Scientist: The target is a GntR family transcriptional regulator from Chloroflexota, possibly just one domain of it: MRGRSMEAEFDPNQPIYLQIMQRLCSQILRGDYAPGDKLPSLVDAGLQFNVNHNTIARVYMELARQRIVEAKRGEGTFVTEDRSVLEALHHSMRDSLMENIFTEMDRLGYSTEEMNASFQEYIRRKSQTANLPKENHS

The starting nanobody, numbered sequentially along its chain, is: QVQLVESGGGLVQAGGSLRLSCAASGSISRINLMGWYRQAPGKERELVAAILTLSGKTYYADSVKGRFTISRDNAKNTVYLQMNSLKPEDTAVYYCAAFNYAPFLEYWGQGTQVTVSS

Colleague: All the structures and binding changes here come from computation, not from measurement.

Scientist: The first candidate mutates the binder's Phe104 to Met. This CDR3 residue rests against the target's Met21 and Gln66. What happens?

Colleague: Computed binding goes up, and this becomes the reference. Met104 lies against the target's Leu18, Met21 and Gln22. A flexible, nonpolar chain probably fits this helical surface more easily than a rigid ring.

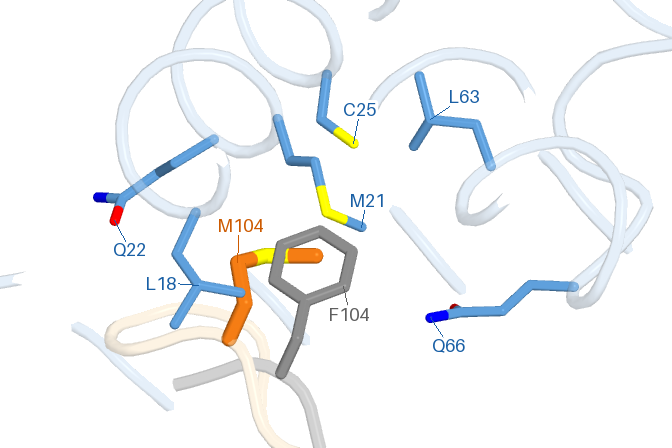
Phe104 to Met, with the old side chain in gray, the new one in orange and target residues, including Leu18, Met21, Gln22 and Gln66, in blue. These views use one predicted model apiece and draw its polar contacts as dashes; the text goes by what most predictions agree on, which may be fewer bonds.

Scientist: In CDR2, Lys57 leans on the target's His91. What about Lys57 to Arg?

Colleague: That brings a large predicted loss. Arg57 keeps the His91 contact and adds a salt bridge to the target's Glu87, so the contacts don't explain it.

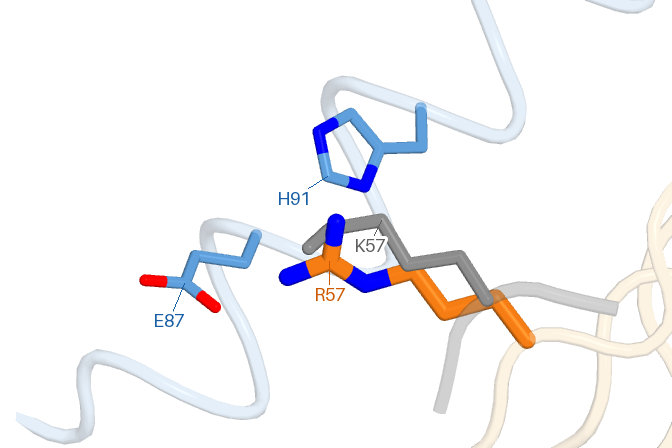
Lys57 to Arg, with the target's Glu87 and His91.

Scientist: And Phe99 to Leu? That CDR3 ring touches the target's Gln66.

Colleague: Predicted affinity is much lower. Leu99 still reaches Gln66, but the binder shifts, and its Asn32 lets go of the target's Asp95 and Ser96. The larger ring may help hold the binder in position.

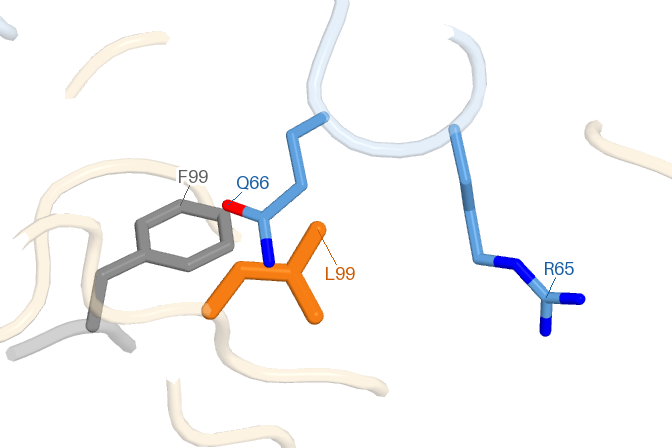
Phe99 to Leu, beside the target's Arg65 and Gln66.

Scientist: Asn32 itself, in CDR1, contacts both of those target residues and hydrogen bonds to Ser96. How does Asn32 to His fare?

Colleague: Computed binding goes down. His32 touches Asp95, Ser96 and Glu99 on the target, but the hydrogen bond is gone, as is the salt bridge from the binder's Glu106 to the target's Arg65. The small amide may suit this polar spot better.

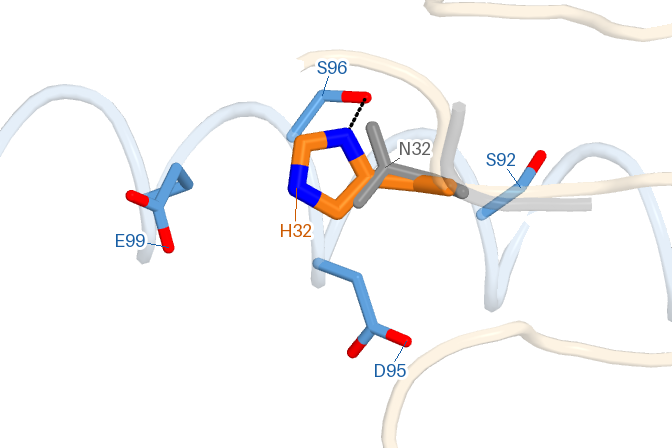
Asn32 to His, with the target's Ser92, Asp95, Ser96 and Glu99.

Scientist: Tyr59 in CDR2 lies across the target's Glu87, Ala88 and His91, with a hydrogen bond to His91. What does Tyr59 to Glu do?

Colleague: It is predicted to destabilize the complex severely. The binder moves, leaving Glu59 in a salt bridge with the target's Arg67 but near its similarly charged Asp82. Glutamate probably can't replace the ring's broad contact with the helix, and would be unwelcome beside Glu87.

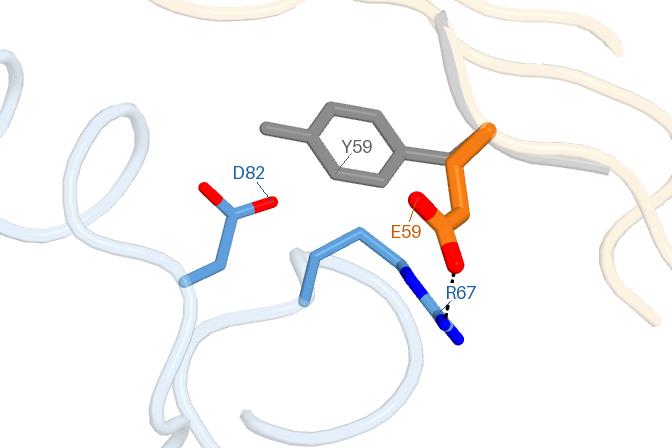
Tyr59 to Glu, with the old binder laid onto the new pose, near the target's Arg67 and Asp82.

Scientist: Next is Glu106 to Ser, in CDR3. The glutamate forms that salt bridge with the target's Arg65 and a hydrogen bond with its Gln66, and sits close to its Glu62.

Colleague: This gives a predicted gain, so the reference now carries Met104 and Ser106. Ser106 hydrogen bonds to Glu62, and the binder's Met104 also reaches the target's Cys25. Trading repulsion between two acids for a hydrogen bond seems to outweigh the lost salt bridge.

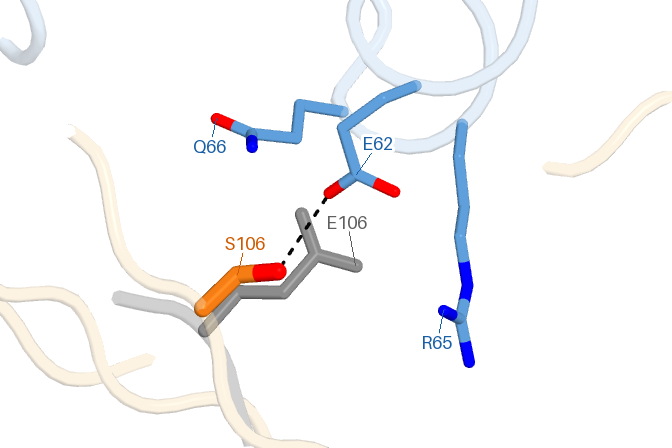
Glu106 to Ser, with the target's Glu62, Arg65 and Gln66.

Scientist: What about Tyr59 to Glu on this reference? The tyrosine still contacts the target's Glu87 and Ala88 and hydrogen bonds to its His91.

Colleague: Computed binding falls steeply. No reliable arrangement of the complex emerges, so I can't describe new contacts. Losing the ring is again the likely cause.

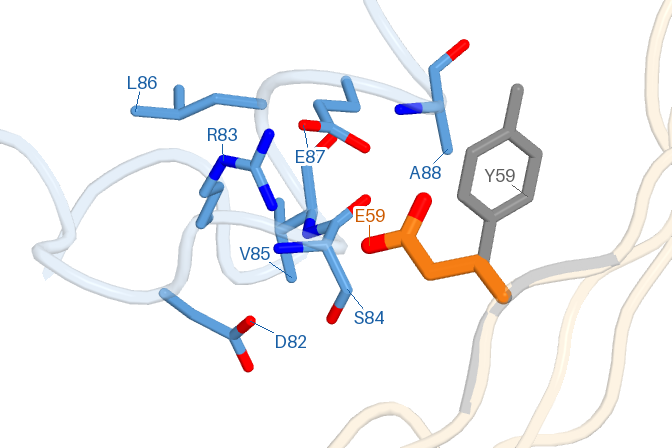
Tyr59 to Glu, with the variant laid onto the earlier design's pose, beside target residues Asp82 through Ala88.

Scientist: Suppose the same tyrosine takes the opposite charge, Tyr59 to Arg, given the target's Glu87 next to it?

Colleague: The predicted loss is large here too. The binder shifts, and Arg59 pairs with the target's Glu70 while crowding its positive Arg67. Since both charges fare badly, I infer that the site depends on tyrosine's flat ring and hydrogen bond.

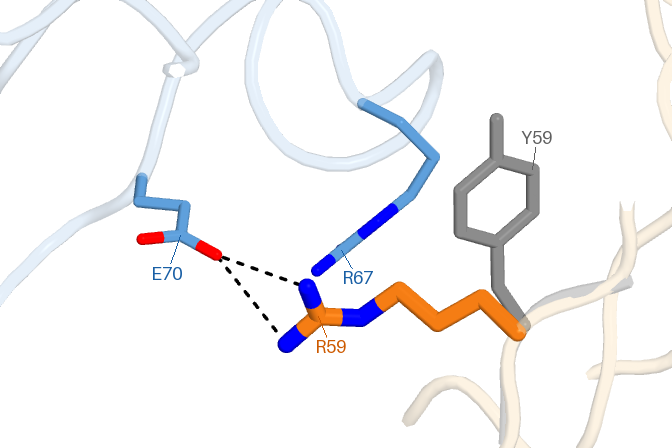
Tyr59 to Arg, with the old binder laid onto the new pose, near the target's Arg67 and Glu70.

Scientist: Leu33 in CDR1 sits against the target's Ala88 and Ser92. How about Leu33 to Gln?

Colleague: Predicted affinity drops a long way. In an altered pose, Gln33 hydrogen bonds to the backbone of the target's Gln66 and touches its Arg67. Leucine's nonpolar fit against Ala88 probably helps seat the binder on that helix.

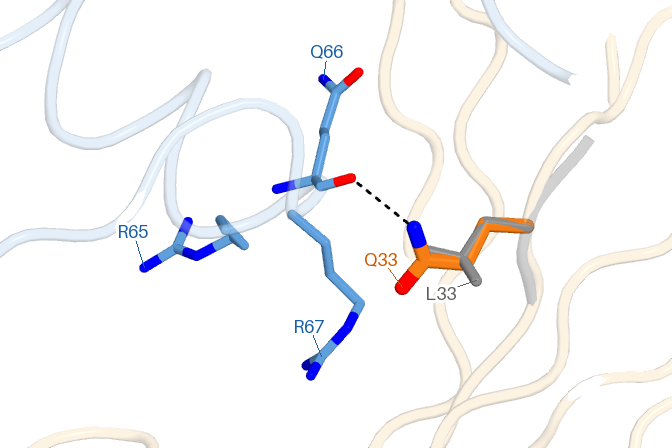
Leu33 to Gln, with the old binder laid onto the new pose, near the target's Arg65, Gln66 and Arg67.

Scientist: Pro103 in CDR3 only grazes the target's Gln14 and Leu18. What comes of Pro103 to Asn?

Colleague: It is predicted to stabilize the complex, and Asn103 joins Met104 and Ser106 in the reference. Asn103 itself just brushes Leu18. Elsewhere, the backbone of the binder's Ala102 gains a hydrogen bond to the target's Ser96, and the binder's Leu54 meets the target's Asp95, while some CDR1 contacts go. The effect looks indirect: removing proline may let the loop settle differently.

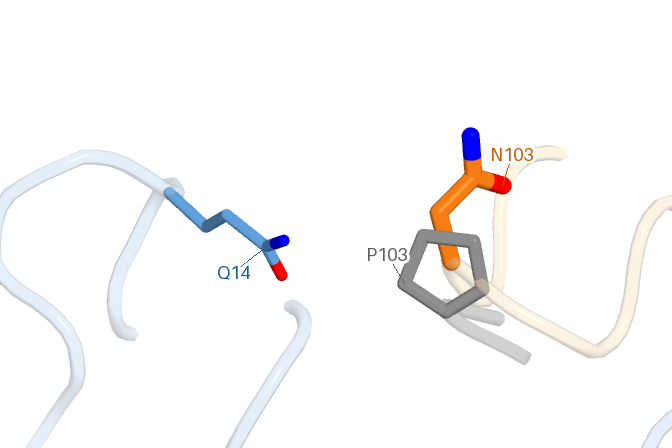
Pro103 to Asn, with the target's Gln14.

Scientist: The binder's Met104 now covers the target's Leu18, Met21, Gln22 and Cys25. What if it reverts, Met104 to Phe?

Colleague: Computed binding goes down sharply. Phe104 keeps all those partners and adds the target's Gln66, including a backbone hydrogen bond. However, the binder's framework Tyr37 loses its hold on Gln66. The ring may intrude there, though the simpler reading is again that methionine's shape fits better.

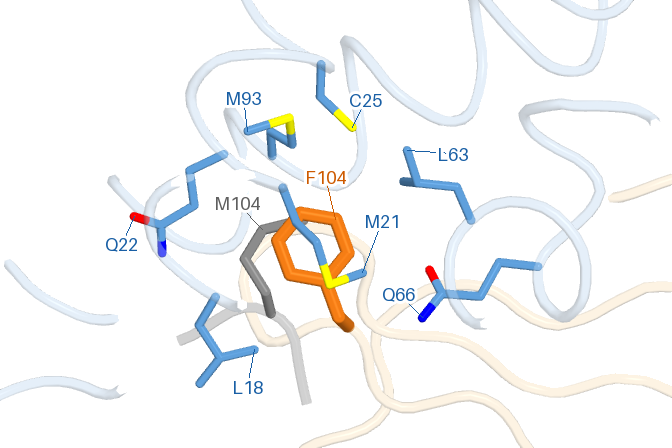
Met104 to Phe, with target residues including Leu18, Met21, Gln22, Cys25 and Gln66.

Scientist: Its CDR3 neighbor Leu105 also contacts the target's Leu18. What does Leu105 to Asn do?

Colleague: Predicted affinity is essentially unchanged, and the reference keeps leucine. Asn105 hardly reaches Leu18, which suggests that this contact contributes little.

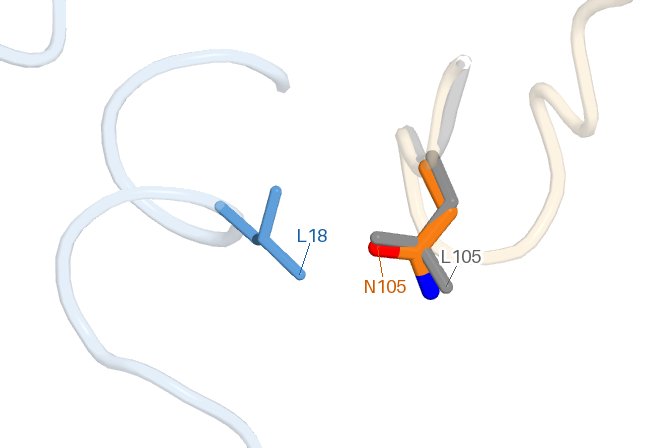
Leu105 to Asn, beside the target's Leu18.

Scientist: Back in CDR1, Leu33 now rests on the target's Ala88 alone. And Leu33 to Pro?

Colleague: That is a heavy predicted loss. Pro33 gives up Ala88 and only skims the target's Ser92, while the binder's Asn32 stops resting on Ser92 and Ser96. Proline is nonpolar, but it probably lacks the reach and may also distort the backbone.

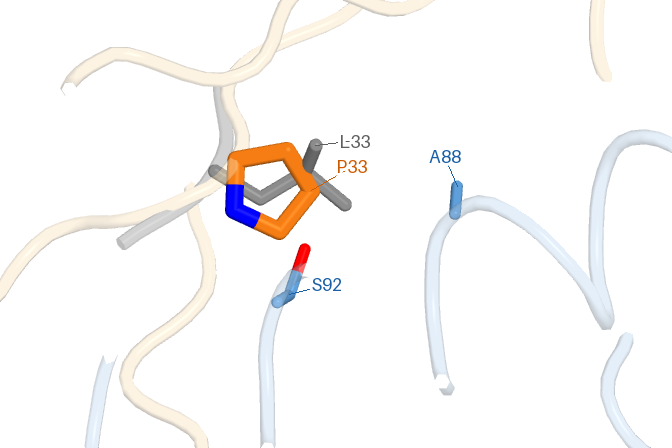
Leu33 to Pro, with the target's Ala88 and Ser92.

Scientist: What about a longer side chain in place of that Ala88 contact, Leu33 to Lys?

Colleague: The mutation is predicted to destabilize the complex greatly. The binder is displaced, and Lys33 hydrogen bonds to the target's Ser84 instead. Glutamine, proline and lysine all lose Ala88, so the position seems to need both leucine's length and its nonpolar character.

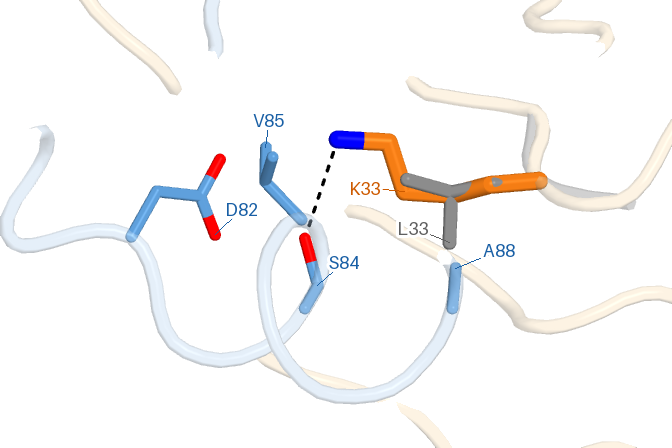
Leu33 to Lys, with the old binder laid onto the new pose, near the target's Asp82, Ser84, Val85 and Ala88.

Scientist: Ile28 in CDR1 has no lasting contact with the target. How does Ile28 to Thr turn out?

Colleague: Computed binding stays about level, and the mutation isn't kept. Thr28 makes no steady contact either, which probably explains the tolerance, although the hydrogen bond from the binder's Ala102 to the target's Ser96 disappears.

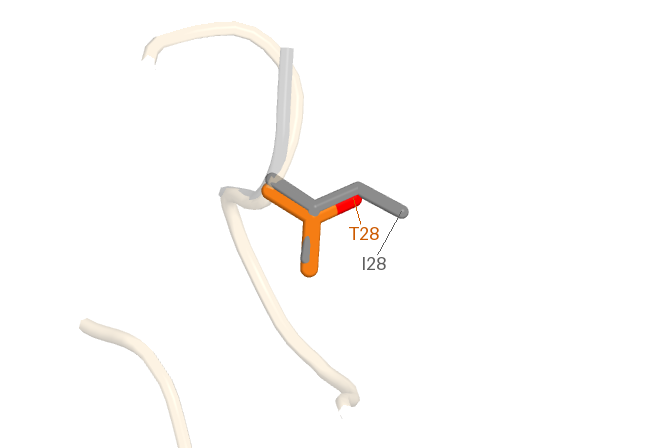
Ile28 to Thr, with no target residue close enough to be drawn.

Scientist: Which design is best overall?

Colleague: The one combining Phe104 to Met, Glu106 to Ser and Pro103 to Asn, all in CDR3. Its predicted affinity is far higher than the starting design's, and its interface is modelled with confidence. Its sequence is: QVQLVESGGGLVQAGGSLRLSCAASGSISRINLMGWYRQAPGKERELVAAILTLSGKTYYADSVKGRFTISRDNAKNTVYLQMNSLKPEDTAVYYCAAFNYANMLSYWGQGTQVTVSS

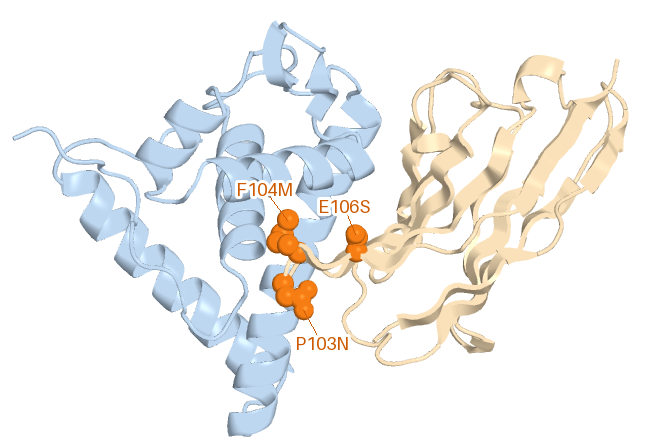
The final complex, with the target in pale blue, the binder in pale orange and the side chains that differ from the start as orange spheres.

Scientist: So what does this target want from a binder?

Colleague: Along the target helix from Ser84 to Ser96, the predictions favor nonpolar leucine at binder position 33, tyrosine at 59, asparagine over histidine at 32, and lysine over arginine at 57. In CDR3 they favor phenylalanine over leucine at 99, against the target's Gln66, and flexible methionine at 104, against its Leu18, Met21, Gln22 and Cys25. They also prefer asparagine to proline at 103, and small, neutral serine at 106, near the target's Glu62. Binder positions 28 and 105 tolerate the polar replacements tried.

The binder's Tyr101 and its framework residues Tyr37, Glu44 and Arg45 also contact the target around Gln66 and Arg67, but no candidate tests them.

Scientist: And what should a designer avoid?

Colleague: The predictions argue against a charge at binder position 59, a polar residue or proline at 33, phenylalanine at 104 and an acid beside the target's Glu62. They also warn against trusting a new salt bridge or a longer list of contacts, since both can accompany a large predicted loss.